# Mutations in a nanobody designed against a DUF2283 domain-containing protein

The target is a bacterial DUF2283 domain-containing protein.

Target sequence: MKITYDSQADALYIGLRDTQAHDNVDIEEGVSADLDTAGHVIGFEILDASKRLTPAELHSLHVENLTILPGDEAARVP

Starting nanobody, numbered sequentially rather than by an antibody scheme: DVQLQASGGGSVQAGGSLRLSCVASQNLSSFTIVGWYRQVPGSQRERVALIGSKRIEYAGSVEGRFTISRDNAKNSIYLQMNNLKPEDSAVYYCRARNNLGYWGQGTQVTVSS

The predicted pose of the binder on its target:
């Protein structure tokens, strides 16, 4: 999962899959979902992100209940 | 590196029409999603119209009045705007993307009553 902020467009993107977007549908004003060719959601785009999140929220990520295994084992990220 | 140049904006009276054009510097056909957005200072940037692989989407406020099209051979994206209203006044930005994509610089549309 990859989170990207474009400061020029003030757009936040939450990429669930690293594949090419083929369509986009609105969820609500300024919030939309990218779809693959089969119609599955692969990411979310949030416009005007700085008007929806405080500066602290925009610059930080808090993850709960994620298990990271030590040593040679890799944690799976949803 | 792709640049998008938007044009066709201007001043028009309510009920009028304008056609916006957006020319990509190269290979528009490589982008699966193109669209037009608009923004009034101090407000959210609003998606106006979008062409994807299977879908064409319009904001409810412009449906029936605006028509988006793309011409890959001319590397161009168009927005035909009919029956314009004062509420349509904004800076209009074109966009072309597969993922993050590219934005145009914008063209001003002003609709007076």
């Amino acid at each position: 999962m990859k989170i990207t902020y474009d400061s020029q467009a003030d757009a936040l993107y939450i990429g669930l899959r690293d594949t090419q977007a083929h369509d986009n549908v609105d969820i609500e004003e300024g919030v939309s979902a990218d779809l693959d060719t089969a119609g599955h959601v692969i990411g979310f785009e949030i416009l005007d992100a700085s008007k929806r999140l405080t500066p602290a929220e925009l610059h930080s990520l808090h993850v709960e209940n994620l298990t990271i295994l030590p040593g040679d084992e890799a944690a799976r990220v949803p | 590196d792709v640049q998008l140049q938007a044009s066709g904006g201007g001043s028009v009276q309510a009920g009028g029409s304008l056609r916006l054009s957006c020319v990509a510097s190269q290979n528009l056909s490589s982008f699966t999603i193109v669209g037009w957005y608009r923004q009034v200072p101090g407000s959210q940037r609003e998606r106006v119209a979008l062409i994807g692989s299977k879908r064409i989407e319009y904001a409810g406020s412009v449906e029936g009045r605006f028509t988006i099209s793309r011409d890959n051979a001319k590397n161009s994206i168009y927005l035909q705007m009919n029956n314009l209203k004062p509420e349509d006044s904004a800076v209009y930005y074109c966009r072309a993307r597969n993922n993050l994509g590219y934005w145009g610089q914008g063209t001003q549309v002003t609709v007076s009553s």

All structures and effects on binding described here are computed predictions, not measurements.

## R97G

The starting design is the first reference, and its CDR3 residue R97 forms a salt bridge with target D34. Replacing it with glycine is predicted to be harmful. The variant has no reliable docked pose, possibly because an acidic site on the target loses its positive partner.

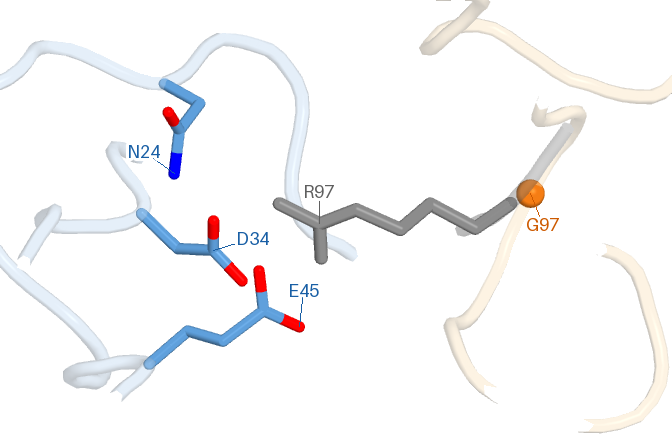
R97G, overlaid on the reference pose near target N24, D34 and E45, with the old side chain gray, the new residue orange and target residues blue. The close-ups each come from a single predicted structure, whose polar contacts are dashed; the description keeps to bonds found in a majority of the models.

## T32S and E57D

Binder T32 in CDR1 packs against target Q20 and H22 and hydrogen-bonds to the A21 backbone, while E57 in CDR2 grazes target N24. Shortening both is predicted to be harmless, and the reference stays. S32 hydrogen-bonds to target Q20 and H22 and still packs on H22, which may offset the lost contacts. D57 remains peripheral.

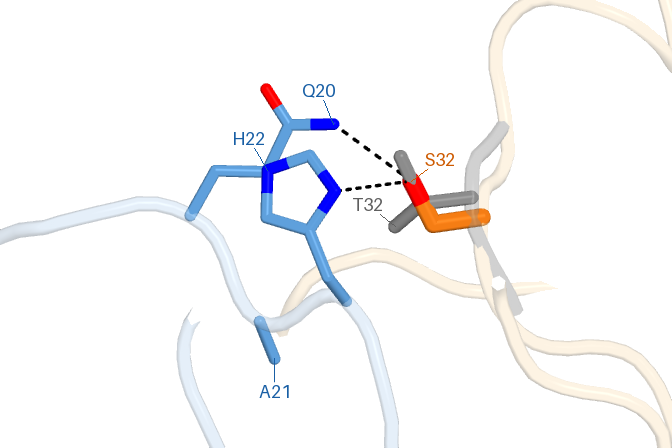
T32S beside target Q20, A21 and H22.

## G52P

G52 in CDR2 lies in light contact with target H22 and D23. With proline here, the nanobody is less likely to bind, by the model. No dependable pose emerges, perhaps because the ring restricts the loop's backbone.

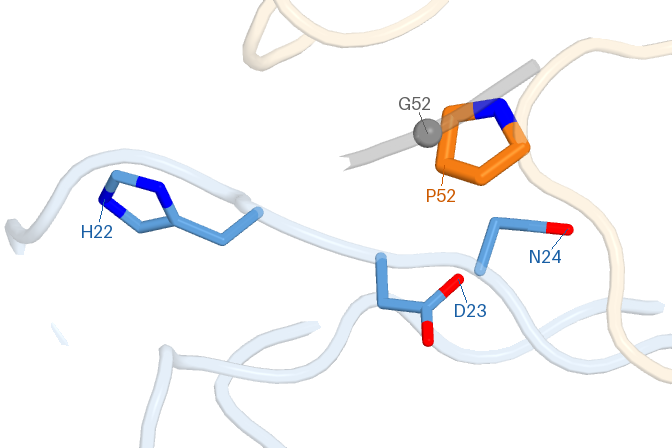
G52P near target H22, D23 and N24.

## R95Y and N99R

In CDR3, R95 pairs with target E45, and N99 brushes target T19, Q20 and A21. The double variant ranks level with the reference and is not kept.

The pose shifts: Y95 packs on target A9, and R99 forms a salt bridge with target D18. Binder T32 exchanges target Q20, A21 and H22 for D23, while framework Y37 and R45 gain packing on target A9 and Q8, respectively. Gains and losses appear to cancel.

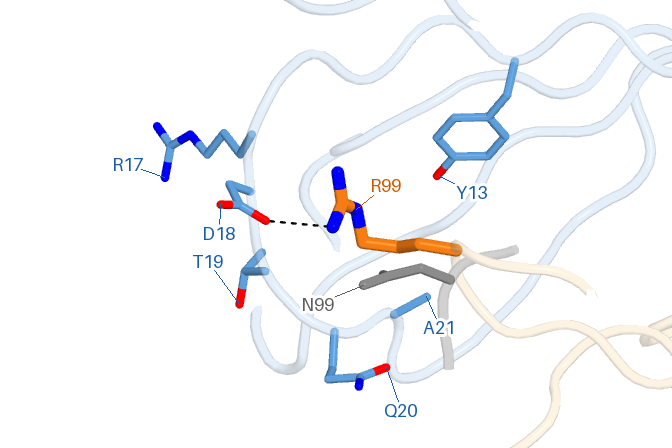
N99R with target Y13 and the stretch from R17 to A21.

## R97F

Phenylalanine replaces the arginine that pairs with target D34. The result is a predicted loss. The model cannot place this variant with confidence, suggesting that aromatic bulk is no substitute for the charge.

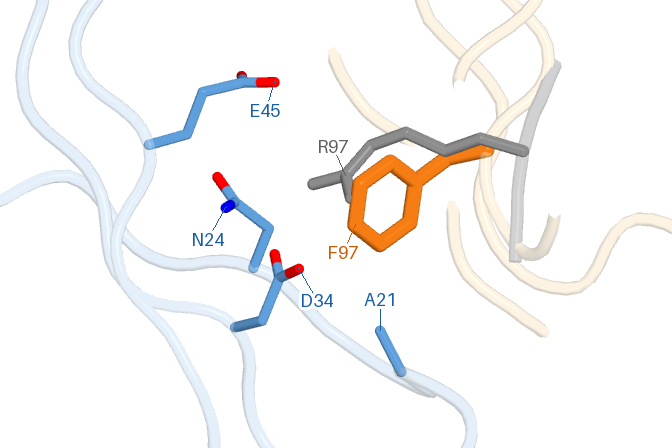
R97F, overlaid on the reference pose near target A21, N24, D34 and E45.

## G52Y and R55G

Both mutations fall in CDR2, where G52 skims target H22 and D23, and R55 packs on target D23 and V25 and hydrogen-bonds to D23 through its backbone. This variant ranks lower. Its pose is unresolved, and either the added ring or the lost arginine could be responsible.

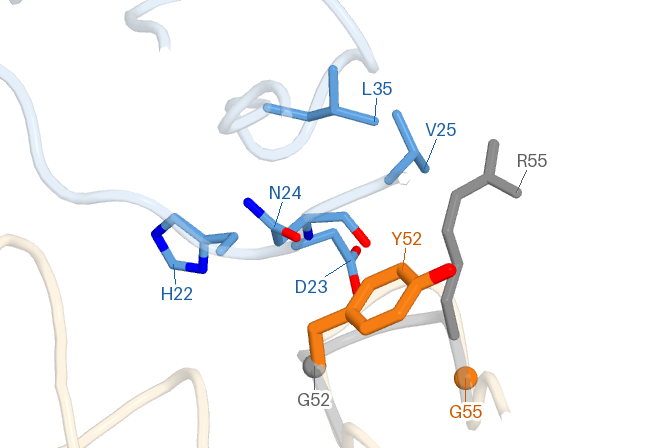
G52Y and R55G, overlaid on the reference pose near target H22 to V25 and L35.

## R97L

Leucine puts an aliphatic side chain in place of R97, the partner of target D34. The variant is predicted to bind more weakly and again lacks a convincing pose. Glycine, phenylalanine and leucine differ in shape but are all uncharged, so the missing salt bridge is the simplest explanation.

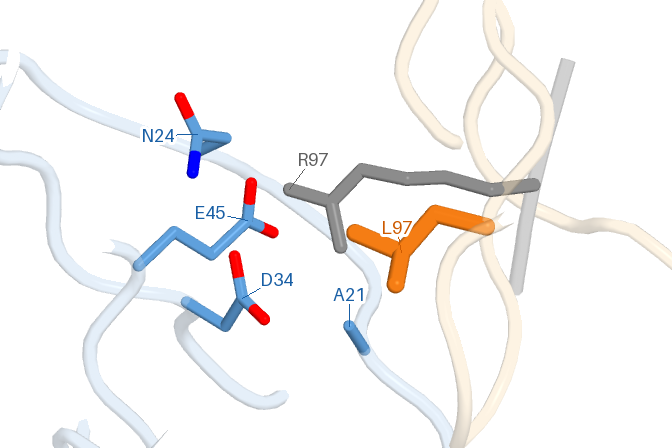
R97L near target A21, N24, D34 and E45.

## R95F

This mutation replaces another CDR3 arginine, the one paired with target E45. The predicted effect is neutral, and the starting design remains the reference. The nanobody docks differently, with F95 against target A9, as Y95 was. This salt bridge seems more replaceable than that of binder R97.

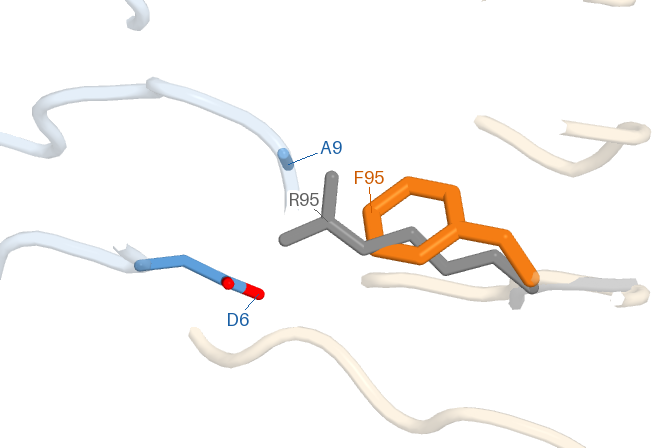
R95F near target D6 and A9, with the reference binder overlaid on the new pose.

## G52D

Aspartate replaces the glycine at the edge of target H22 and D23. It is predicted to be harmful. No trustworthy pose is found, plausibly because the new carboxylate is repelled by target D23.

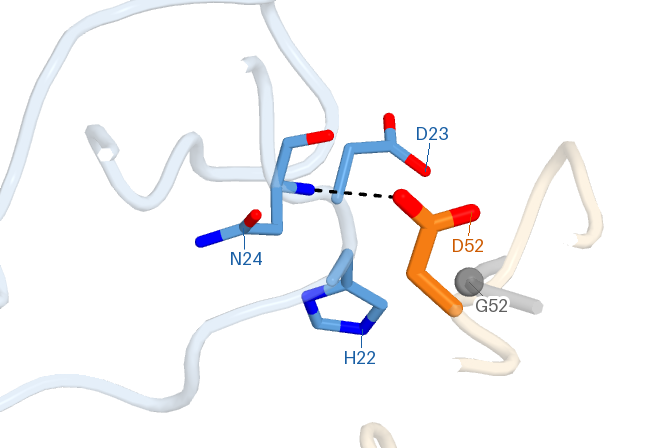
G52D near target H22, D23 and N24.

## G52L

The same glycine, with its marginal contact to target H22 and D23, becomes leucine. This is a predicted gain, and the variant becomes the reference.

L52 packs on target D23, and binder R55 gains a salt bridge to D23 and a hydrogen bond to the target N24 backbone. In exchange, binder T32 loses packing on target H22, I33 loses H22 and D23, and E57 approaches the like-charged target D26. An uncharged, moderately sized side chain may seat CDR2 better against this strand.

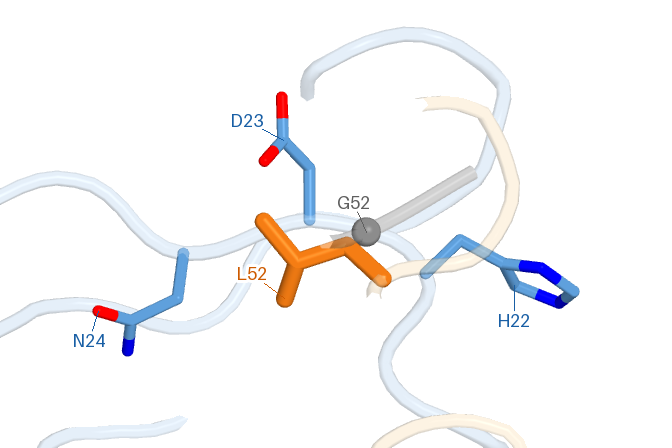
G52L near target H22, D23 and N24.

## L52K and N98M

Binder L52 rests on target D23, while N98 in CDR3 packs on target Q20 and shares a backbone-to-backbone hydrogen bond with A21. Changing them to lysine and methionine lowers the ranking.

K52 packs on target N24 and bonds to its backbone, but forms no salt bridge with D23. M98 retains the Q20 packing without the A21 bond, and framework R47 loses its hydrogen bond to target N24. The lost bonds may outweigh the new one, though neither mutation is tested alone.

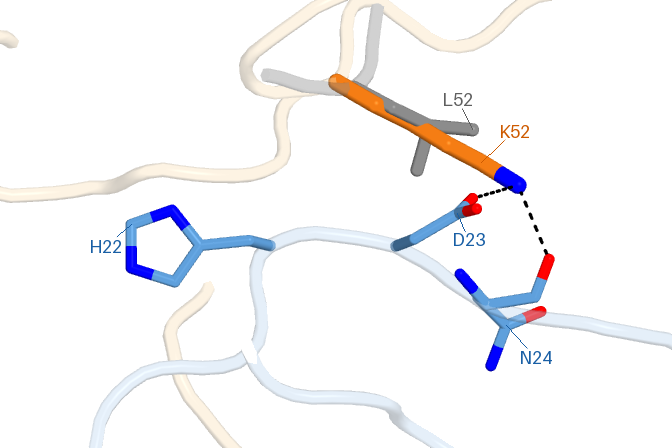
L52K near target H22, D23 and N24.

## K54R and N99Q

K54 in CDR2 has no persistent target contact in the current reference. N99 packs on and hydrogen-bonds to target Y13, and also bonds to the T19 backbone. The pair of mutations is predicted to be helpful, and both are carried forward.

R54 likewise makes no stable contact. Q99 keeps the Y13 packing, drops that hydrogen bond, and bonds to the backbone of both target R17 and T19. The longer amide may reach this loop better, but its contribution is not isolated.

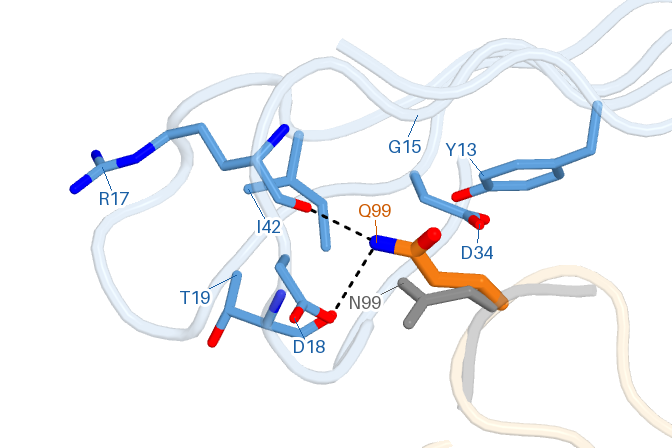
N99Q among target Y13, G15, R17, D18, T19, D34 and I42.

## T32W and S53Y

Binder T32 now packs on target A21, and S53 in CDR2 makes no lasting contact. Placing aromatic residues at both positions gives a large predicted loss. The model finds no secure pose, perhaps because one or both rings crowd the interface.

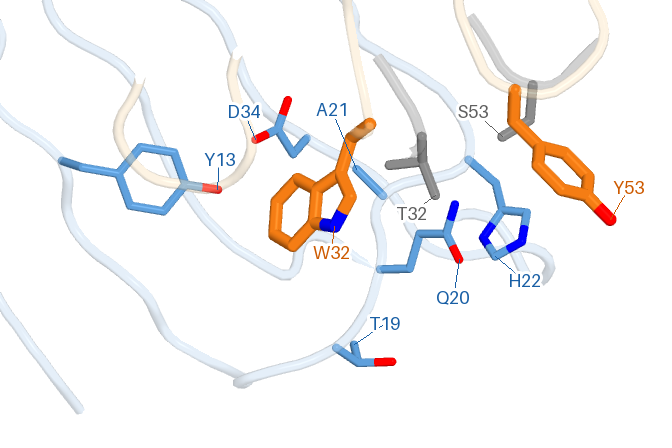
T32W and S53Y near target Y13, T19 to H22 and D34.

## T32H and S53H

Histidine replaces both T32, which rests on target A21, and the largely unengaged S53. The variant is much less likely to bind, by the model, and its pose is also undetermined. Smaller, more polar rings seem to fit no better, although the responsible position is unknown.

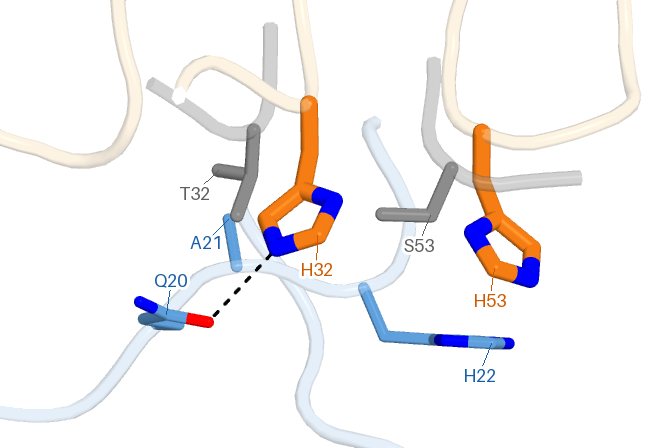
T32H and S53H near target Q20, A21 and H22.

## T32S and Q99N

These mutations shorten T32, which packs on target A21, and Q99, which packs on target Y13 and bonds to the R17 and T19 backbone. Weaker binding is predicted.

S32 only grazes A21, and N99 keeps the Y13 packing but neither backbone bond. Binder L100 gains packing on target A11, apparently too little to compensate. The result is consistent with a preference for glutamine at 99, but serine may also contribute.

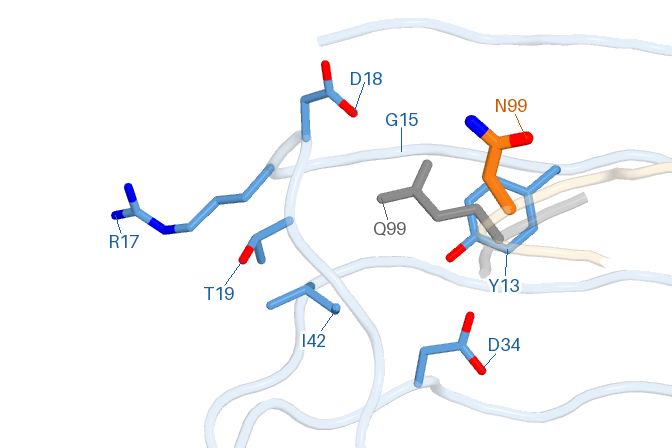
Q99N among target Y13, G15, R17, D18, T19, D34 and I42.

## T32L

Leucine alone replaces the threonine that sits against target A21. The variant is predicted to bind more tightly and becomes the reference. L32 keeps the A21 contact and extends its packing to target D23 and N24. A longer, flexible aliphatic side chain probably covers surface that threonine and serine cannot, without the rigidity of a ring.

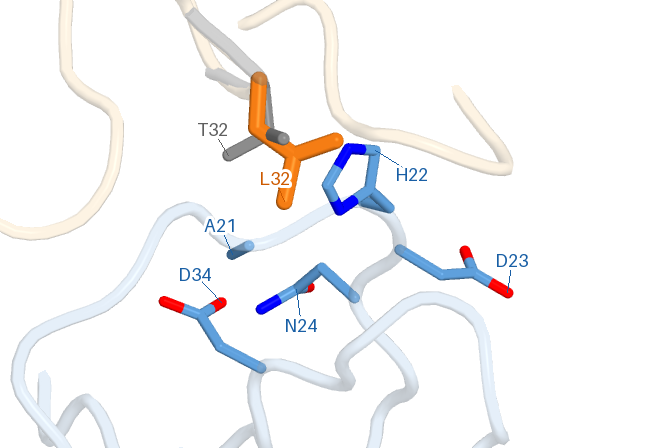
T32L near target A21 to N24 and D34, with the previous reference overlaid on the new pose.

## I33Y

The neighboring CDR1 residue, I33, packs on target N24. Tyrosine here is predicted to be very harmful.

Y33 makes only a glancing contact with target E45. Binder S53 loses its packing on target N24, R54 its packing on V25, and N98 its bond to the A21 backbone. Binder R95 regains a salt bridge with target E45, but E57 comes close to the like-charged target D26. The ring seems to unseat contacts across the CDRs.

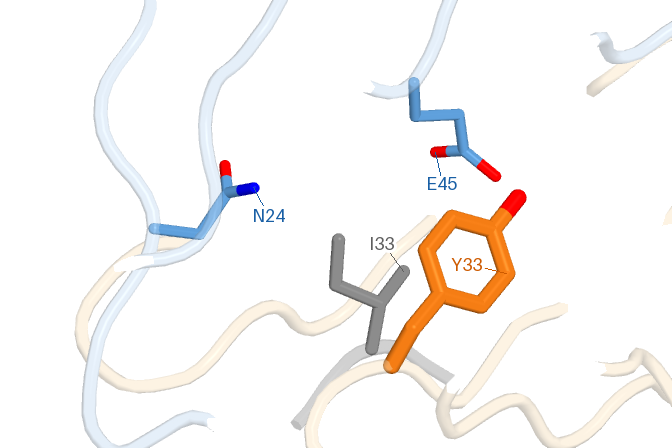
I33Y near target N24 and E45.

## S30A

S30 in CDR1 hydrogen-bonds to target Q20 through its backbone. Alanine is predicted to be harmless, and the reference is unchanged. A30 makes the same bond, which suggests that the hydroxyl is dispensable.

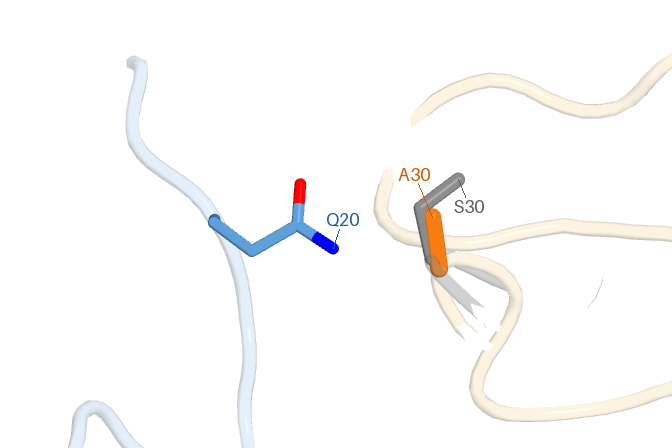
S30A beside target Q20.

## S30I and G101A

Isoleucine replaces S30, whose backbone bonds to target Q20, and alanine replaces G101, a CDR3 residue with no consistent target contact. The ranking is essentially unchanged, and neither mutation is kept.

I30 and A101 lightly touch target Q20 and D6, respectively. The backbone bond to Q20 disappears, as does the packing of binder I33 on target N24. The contacts do not explain why these losses are tolerated.

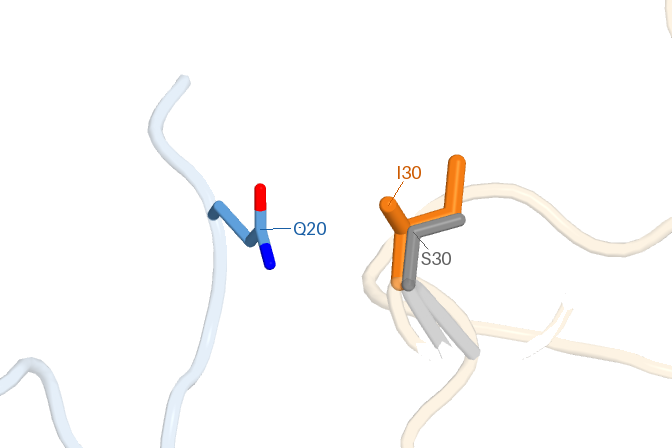
S30I beside target Q20.

## Final design

The best design carries T32L, G52L, K54R and N99Q. It represents a large predicted gain over the start, with moderate confidence in the modelled interface.

Final sequence: DVQLQASGGGSVQAGGSLRLSCVASQNLSSFLIVGWYRQVPGSQRERVALILSRRIEYAGSVEGRFTISRDNAKNSIYLQMNNLKPEDSAVYYCRARNQLGYWGQGTQVTVSS

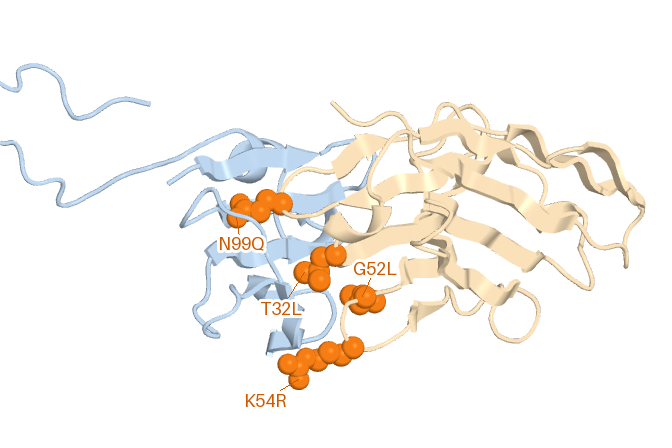
The final complex, with the target pale blue, the binder pale orange and the side chains that differ from the start as orange spheres.

## What the predictions favor

The predictions favor positive charge facing the target's acidic strands. The clearest case is binder R97, which finally pairs with target D34 and E45, and for which every uncharged replacement ranks lower. Binder R54, R55 and R95 pair with target D23, D26 and D6, respectively, although position 95 tolerates aromatic residues in an altered pose.

Near target A21 to N24, medium-sized aliphatic side chains are favored: leucine at binder 32 and 52, and isoleucine at 33. L52 is not among the final design's main contacts, so its benefit may be indirect.

The target loop from R17 to A21 offers backbone hydrogen bonds, which suit the amides of binder N98 and Q99, though the evidence comes from double variants. Framework Y37, R45 and W103 cover the target patch at D6, Q8 and A9, and R47 meets target L47 and D48. Binder positions 30 and 101 appear tolerant.

The predictions argue against removing the charge at binder 97, placing proline or aspartate at 52, using tyrosine at 33, or introducing aromatic rings at 32 and 53 together.